The target was chorismate mutase.

Target sequence: MPVRGIRGATTVACDQQQDVLASTSELLEQMQRVNSFALPEIAAVLFTATSDIHSVFPARAARNMGWGQVPLLCFQEVETEGALPLCIRILILWNTDLNQDQIKHVYLHGAEILRPDLISE

Starting nanobody, numbered sequentially along the chain: QVQLVESGGGLVQAGGSLRLSCAASGSITNVNVNGWYRQAPGKQRELVAAIFANGITNYADSVKGRFTISRDNAKNTVYLQMNSLKPGDTAVYYCNLLLLFDKRLYMYWGQGTQVTVSS

Predicted complex (target, then binder):
Amino acid sequence: MPVRGIRGATTVACDQQQDVLASTSELLEQMQRVNSFALPEIAAVLFTATSDIHSVFPARAARNMGWGQVPLLCFQEVETEGALPLCIRILILWNTDLNQDQIKHVYLHGAEILRPDLISE
Amino acid sequence: QVQLVESGGGLVQAGGSLRLSCAASGSITNVNVNGWYRQAPGKQRELVAAIFANGITNYADSVKGRFTISRDNAKNTVYLQMNSLKPGDTAVYYCNLLLLFDKRLYMYWGQGTQVTVSS
Repeated sequence: MPVRGIRGATTVACDQQQDVLASTSELLEQMQRVNSFALPEIAAVLFTATSDIHSVFPARAARNMGWGQVPLLCFQEVETEGALPLCIRILILWNTDLNQDQIKHVYLHGAEILRPDLISE
Repeated sequence: QVQLVESGGGLVQAGGSLRLSCAASGSITNVNVNGWYRQAPGKQRELVAAIFANGITNYADSVKGRFTISRDNAKNTVYLQMNSLKPGDTAVYYCNLLLLFDKRLYMYWGQGTQVTVSS
């Protein structure tokens, strides 16, 4: 059974614990809903947050949702000039027989501009 | 408080061109992203083009090479030049502004302007 990557991203209104947790939970719920994965199938969930987010680990949202058996890891996003601020990205590693092109990625709020089907010029 | 007003929509023949404008009113100090979205009847809203503060632009594959997003910072106005229009481009076009102010991220939307492309 291969491992596939599910990409997700969202923005947070501001760096407060309640806003970070709510936006992260919303993103995780949508990623699960559109892919229909079960938690035992998940190898790991990797989170990044931009450097303007430091009030709480986004991974706590997953623990609050009952994902306590899933390996979780948080990272700081690479800082680049002009990048999207207050942004959380999620990579879910999913054990599945689906092909990578069948995986449904989720981009919410201000992070919709990060969709992989957009062409940069 | 920021308000966005779109203009430039209308009826055009296939192969024609339109230029949409989106003027922002109010005090604006830092704009992170401007975008154009569209929504056709019975479909979900989709991003068409975006321009970042650093000038990088992103386009949906369906409009690449035909549409150009640009911004005039002095006028707080973003433009969408739409060339080689197709009936499938028919939609309400919405302007979007993502603004970081006082450590809070705000998202503003215009009311939309109709673009109709006849075959």

All structures and outcomes described here were computed, and none came from a binding measurement.

## Trial 1

L98R and L105G, both in the binder's CDR3, were predicted to impair binding severely relative to the starting design. L98 had packed against target G110, while L105 had lain against target T11, A13 and L86 and made a main-chain hydrogen bond with A13. The variant could not be placed reliably on the target. Adding a charge at one hydrophobic contact or removing the side chain at the other could each have been responsible.

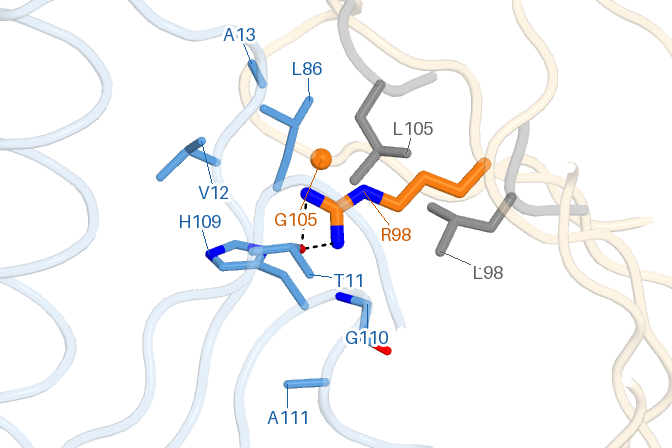
L98R and L105G near target T11, A13, L86 and G110, with old side chains in gray, new ones in orange and target residues in blue. Each close-up shows one of several predicted models, with close polar atoms joined by dashes; the text counts only contacts that most of the models share.

## Trial 2

With M107Q in CDR3, computed binding was essentially unchanged. The methionine had rested against target H109, whereas the more polar glutamine only grazed H109 and G110. This contact therefore appeared to contribute little, and the starting design remained the best design so far.

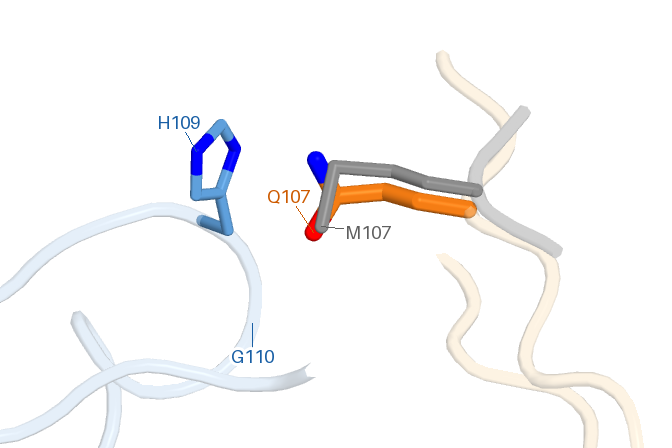
M107Q beside target H109 and G110.

## Trial 3

Combining N32Y in CDR1 with L98F in CDR3 made the modelled interface deteriorate sharply. Binder N32 had touched target P85 and L98 had touched target G110, but no dependable pose emerged for the variant. A glycine lets neighbouring side chains approach the backbone closely, so a rigid ring at 98 may have been too bulky, although the tyrosine could also have been at fault.

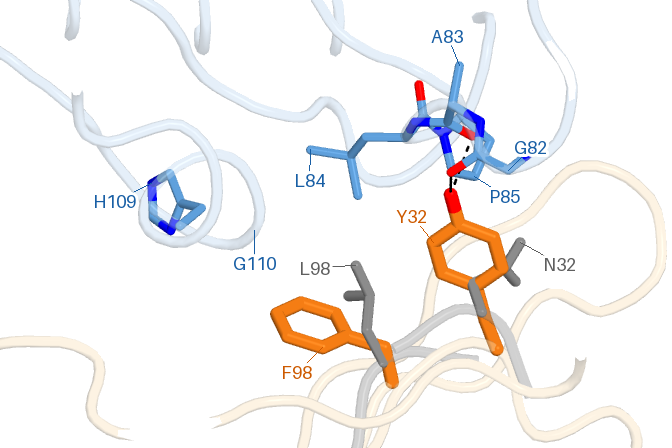
N32Y and L98F near target P85 and G110.

## Trial 4

N32D in CDR1 and N54F in CDR2 together left predicted affinity about the same. Binder D32 kept the contact with target P85. F54 gave up the asparagine's hydrogen bond to the backbone of target E81 and instead packed against E81 and G82, while binder L100 gained a contact with target L86. The hydrogen bond seemed dispensable, or else the new packing compensated for it. Neither substitution was retained.

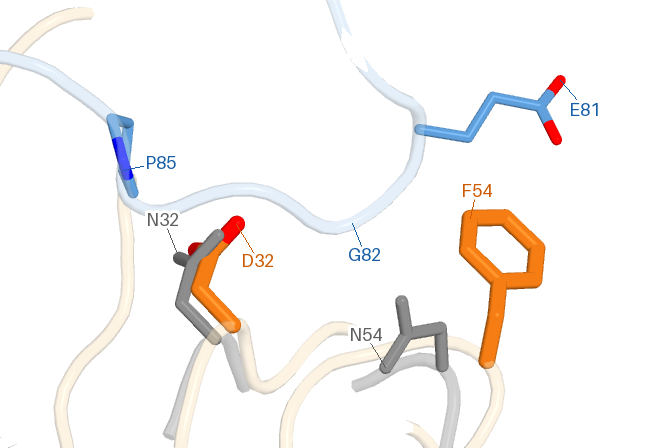
N32D and N54F with target E81, G82 and P85.

## Trial 5

The CDR2 pair N58R and Y59F was predicted to improve binding. Binder R58 lost the asparagine's hydrogen bond to the backbone of target I113, but kept the packing on L118 and the hydrogen bond to S120, and now also lay against S120. F59 preserved the tyrosine's main-chain hydrogen bond with target I119 and its packing on E121. Elsewhere, binder L47 reached target E112, and binder A50 lost contact with target I113.

Arginine's long aliphatic stem and polar tip plausibly suited the neighbouring leucine and serine of the target, though the substitutions were not tested separately. Both were carried forward in the new best design so far.

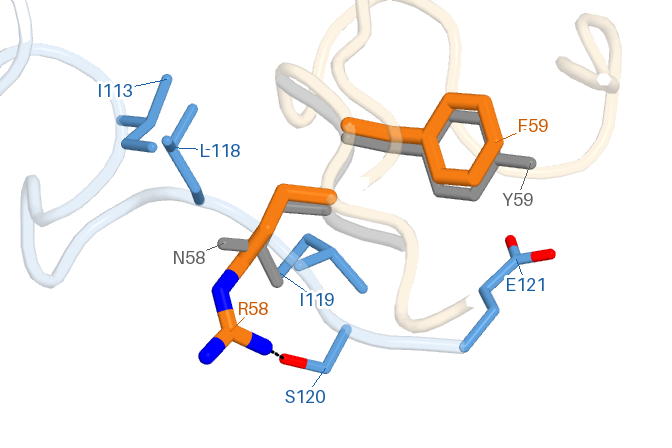
N58R and Y59F along target I113 and L118 to E121.

## Trial 6

Computed binding went down from that of the trial 5 design when F59S in CDR2 was paired with L105N in CDR3. Binder S59 retained the main-chain hydrogen bond with target I119 but no longer packed on E121. N105 kept the backbone bond with target A13 and the contact with L86, and added a hydrogen bond to the backbone of V12, but lost the packing on T11 and A13. The added polar bond apparently did not make up for the packing lost at the two positions.

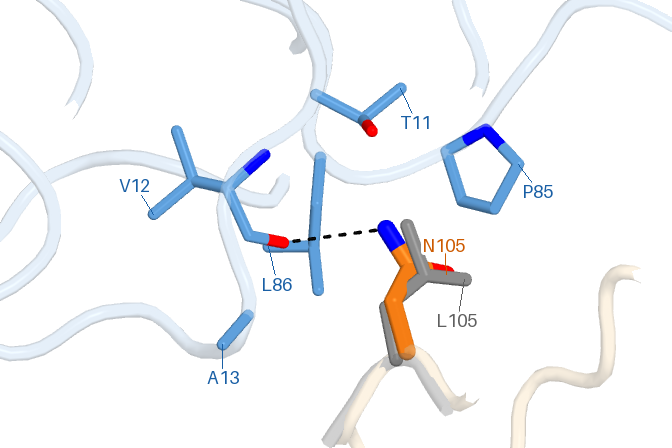
L105N among target T11, V12, A13 and L86.

## Trial 7

R58T in CDR2 with R104M in CDR3 was expected to reduce affinity. The short threonine only brushed target L118, I119 and S120, losing the arginine's packing and its hydrogen bond to S120. Binder L47 also lost its contact with target E112. Because M104 packed on target C14 as the arginine had, position 58 was the likelier cause, although an effect of removing the charge at 104 could not be excluded.

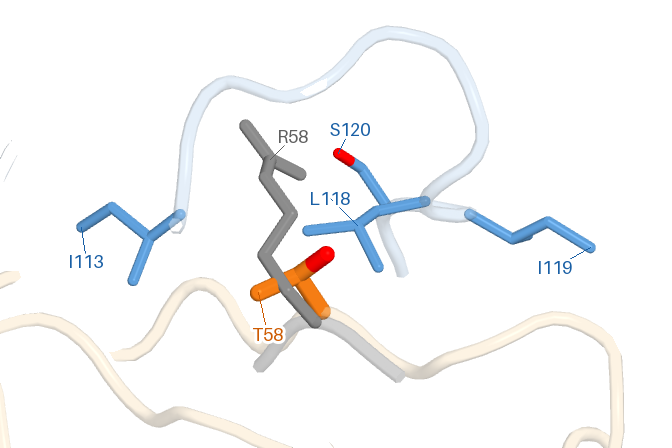
R58T facing target L118, I119 and S120.

## Trial 8

On introducing N54H in CDR2 and K103L in CDR3, computed binding fell steeply. Binder H54 stayed against target G82 but lacked the hydrogen bond to the E81 backbone, and binder L47 lost contact with target E112. K103 had been only marginally in touch with target A13, C14, D15 and L86, and the leucine was similarly remote, no longer reaching D15. These changes did not explain so large a drop, particularly as trial 4 had lost the same hydrogen bond without a net penalty.

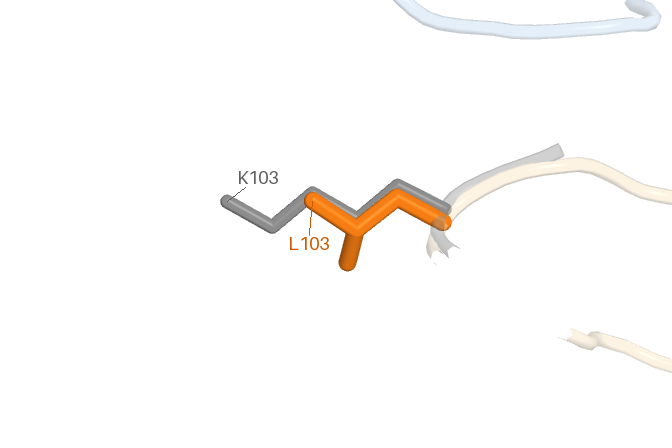
K103L, with no target residue close enough to be drawn.

## Trial 9

F52S in CDR2 and L98D in CDR3 caused a large deterioration of the modelled interface. Binder F52 had packed on target I113 and L98 on target G110, and with both replaced the position of the nanobody became uncertain. Serine offers little surface to an isoleucine, and burying an aspartate carries a high desolvation cost, so either substitution could have disrupted this nonpolar patch.

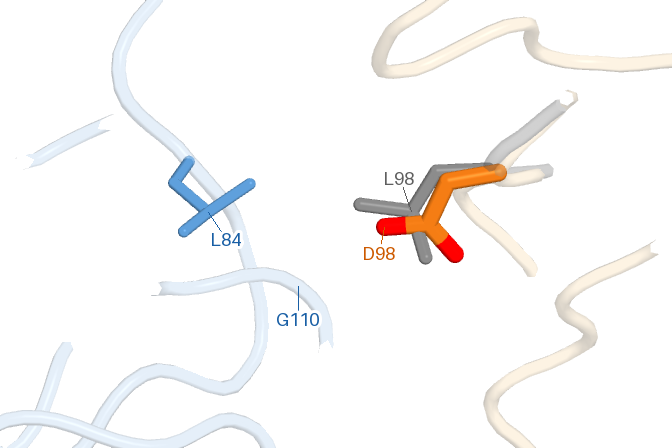
L98D near target L84 and G110, with the variant laid onto the earlier design's pose.

## Trial 10

L98Q alone, in CDR3, was predicted to impair binding. Where leucine had packed on target G110, glutamine made only glancing contact with G110 and L84. Binder M107 gained a contact with G110, but binder L105 lost its packing on target A13 and L86, and binder L47 lost target E112.

This single substitution suggested that L98 helped to seat the rest of CDR3. A preference for a medium-sized aliphatic side chain would also fit the earlier variants carrying arginine, phenylalanine or aspartate there.

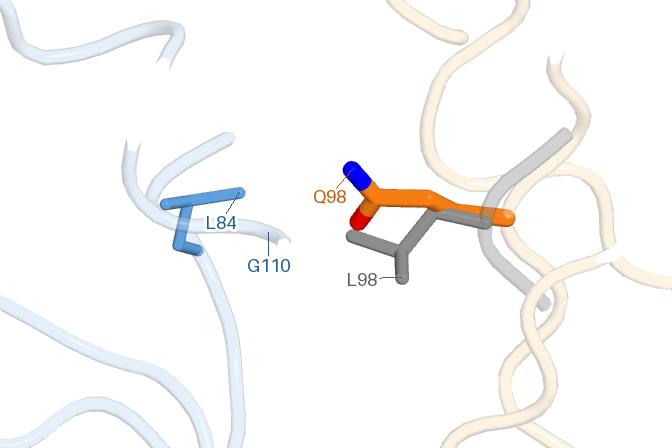
L98Q next to target L84 and G110.

## Trial 11

The modelled interface held steady with F59W in CDR2 and L100F in CDR3. Binder W59 kept the main-chain bond with target I119 and the packing on E121, and also leaned on I119. F100 extended the leucine's contact with target P85 to L86. Both sites evidently had room for larger aromatic groups, but the extra contact brought no net gain, and the trial 5 design remained the best design so far.

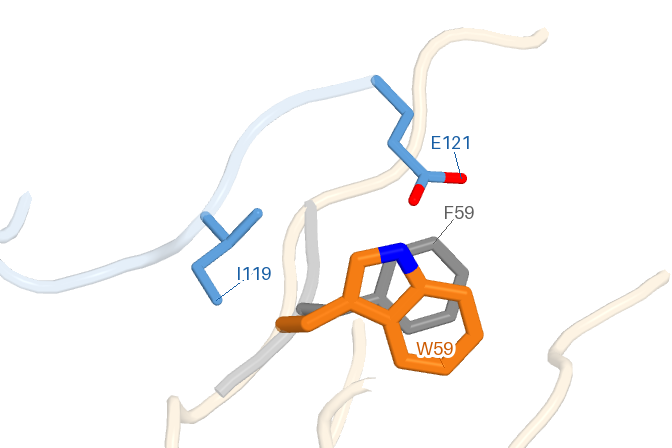
F59W beside target I119 and E121.

## Trial 12

T57I in CDR2 together with L105H in CDR3 was expected to reduce affinity greatly. Binder I57 maintained the main-chain hydrogen bond with target E121. H105 kept the leucine's contacts, added packing on target P85, and formed hydrogen bonds to the backbones of V12 and P85. Binder L98, however, lost its contact with target G110. Fitting a polar ring at 105 may have displaced CDR3 at a cost exceeding the value of the new bonds, though the isoleucine's share was unknown.

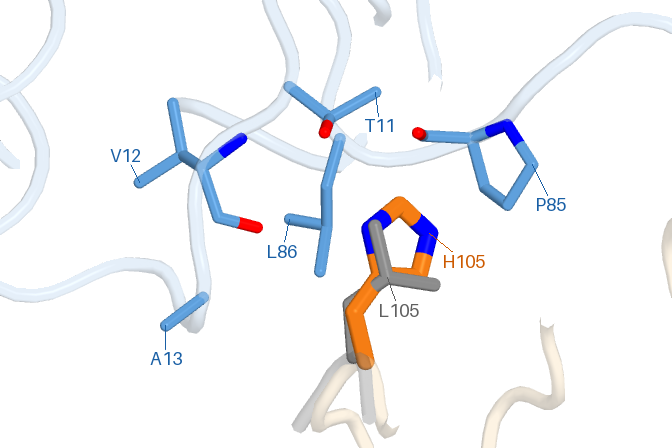
L105H among target T11, V12, A13, P85 and L86.

## Trial 13

Computed binding declined with N54L in CDR2 and L105G in CDR3. Binder L54 had no persistent contact in place of those with target E81 and G82. G105 lost all of the leucine's interactions, and its backbone bonded to target D52 instead.

Binder N32 gained a hydrogen bond to the backbone of target A83, and binder Y37 packed on target H109 and bonded to its backbone. Meanwhile, binder R58 lost its hydrogen bond to target S120, and binder L98 and R104 lost target G110 and C14, respectively. Such widespread changes suggested a shifted pose, perhaps because L105 no longer anchored the loop.

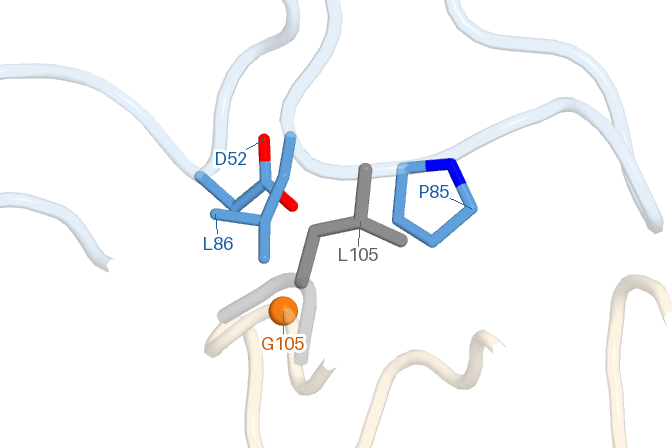
L105G with target D52, P85 and L86, showing the old binder laid onto the new pose.

## Trial 14

The modelled interface improved with V33I in CDR1 and F52L in CDR2. Both binder positions packed on target I113 before and after the change, so the contacts alone did not account for the gain. A slightly larger side chain at 33 and a smaller, more flexible one at 52 may have fitted better around that isoleucine while keeping its surroundings hydrophobic. The pair was added to R58 and F59 to give the new best design so far.

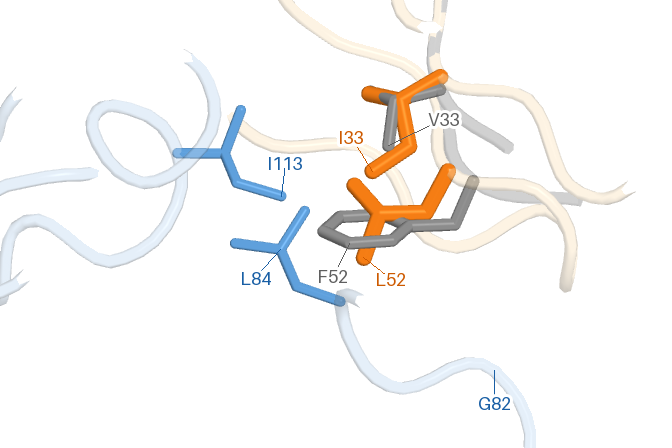
V33I and F52L near target G82, L84 and I113.

## Trial 15

Against the trial 14 design, R58Y in CDR2 with L105F in CDR3 was predicted to impair binding markedly. In that design, binder R58 had hydrogen-bonded to target S120 and to the backbone of I113. Tyrosine packed on I113, L118 and S120 but made neither bond. F105 reproduced the leucine's contacts with target T11, P85 and L86 and its main-chain bond with A13. The lost polar interactions at 58 offered the most visible explanation, but a poor fit of the ring at 105 was also possible.

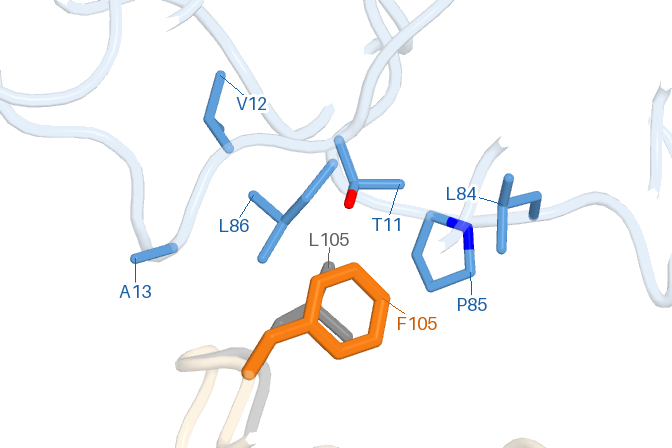
L105F among target T11, A13, P85 and L86.

## Trial 16

The single CDR1 substitution N32R was expected to enhance affinity, and it was retained. In the best design so far, binder N32 had no longer made a stable contact with the target, whereas arginine packed on target P85. Its longer side chain probably bridged the gap to the proline ring. Reach alone may not suffice, since the variant with tyrosine here had fared badly, albeit in combination with L98F.

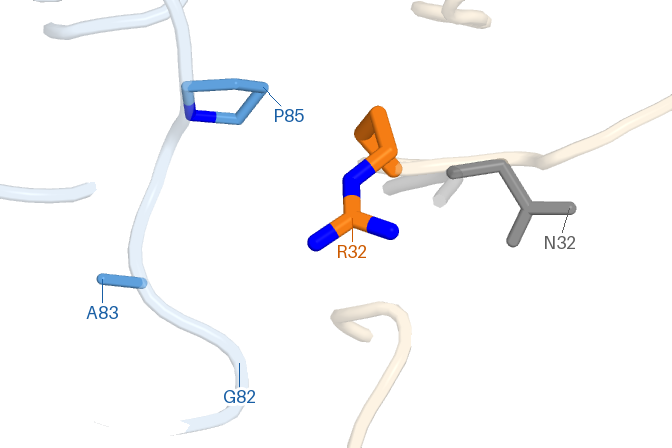
N32R near target G82, A83 and P85.

## What the predictions favor

The best design overall came from trial 16 and carried N32R, V33I, F52L, N58R and Y59F. Its modelled interface was confidently placed, and its computed binding was far better than that of the starting design.

Final sequence: QVQLVESGGGLVQAGGSLRLSCAASGSITNVRINGWYRQAPGKQRELVAAILANGITRFADSVKGRFTISRDNAKNTVYLQMNSLKPGDTAVYYCNLLLLFDKRLYMYWGQGTQVTVSS

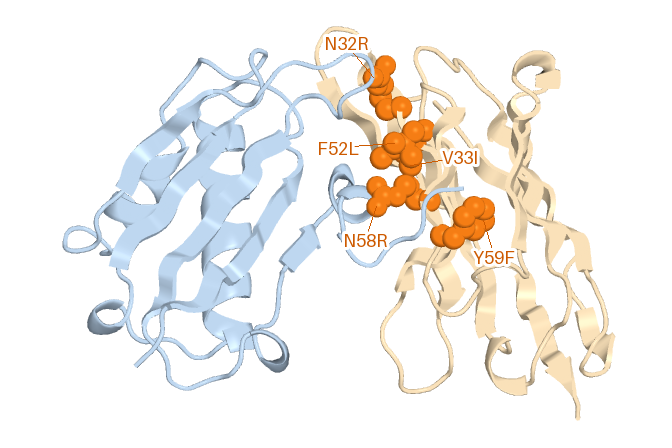
The final complex, with the target in pale blue, the binder in pale orange and the side chains that differ from the start as orange spheres.

Around target I113, the predictions favor aliphatic packing. Binder I33 touched L84, G110 and I113, and framework L47 touched I113 and L118, with binder Y37 hydrogen-bonding to nearby target E112. Along the target's C-terminal segment, they favor a long hydrogen-bond donor at binder position 58. In the final model, R58 packed on L118 and S120 and bonded to S120 and the backbones of I113 and R115. An aromatic residue suited position 59, whose backbone paired with target I119, flanked by binder T57 bonding to target E121 and binder K64 resting on I119.

At the target's loops, the predictions favor R32 and a hydrophobic residue at 100 against P85, and leucine at 105 against T11 and L86, with its backbone bonded to A13. They also favor keeping leucine at 98, although it made no steady contact in the final model. Binder R104 and M107 touched target C14 and H109, and position 107 tolerated glutamine.

The changes to avoid are polar, charged or aromatic replacements for L98, shortening or swapping R58 for a ring, and replacing L105, although the evidence at 58 and 105 came only from paired substitutions. Extra contacts or hydrogen bonds did not reliably raise predicted affinity, especially when existing packing was lost in exchange.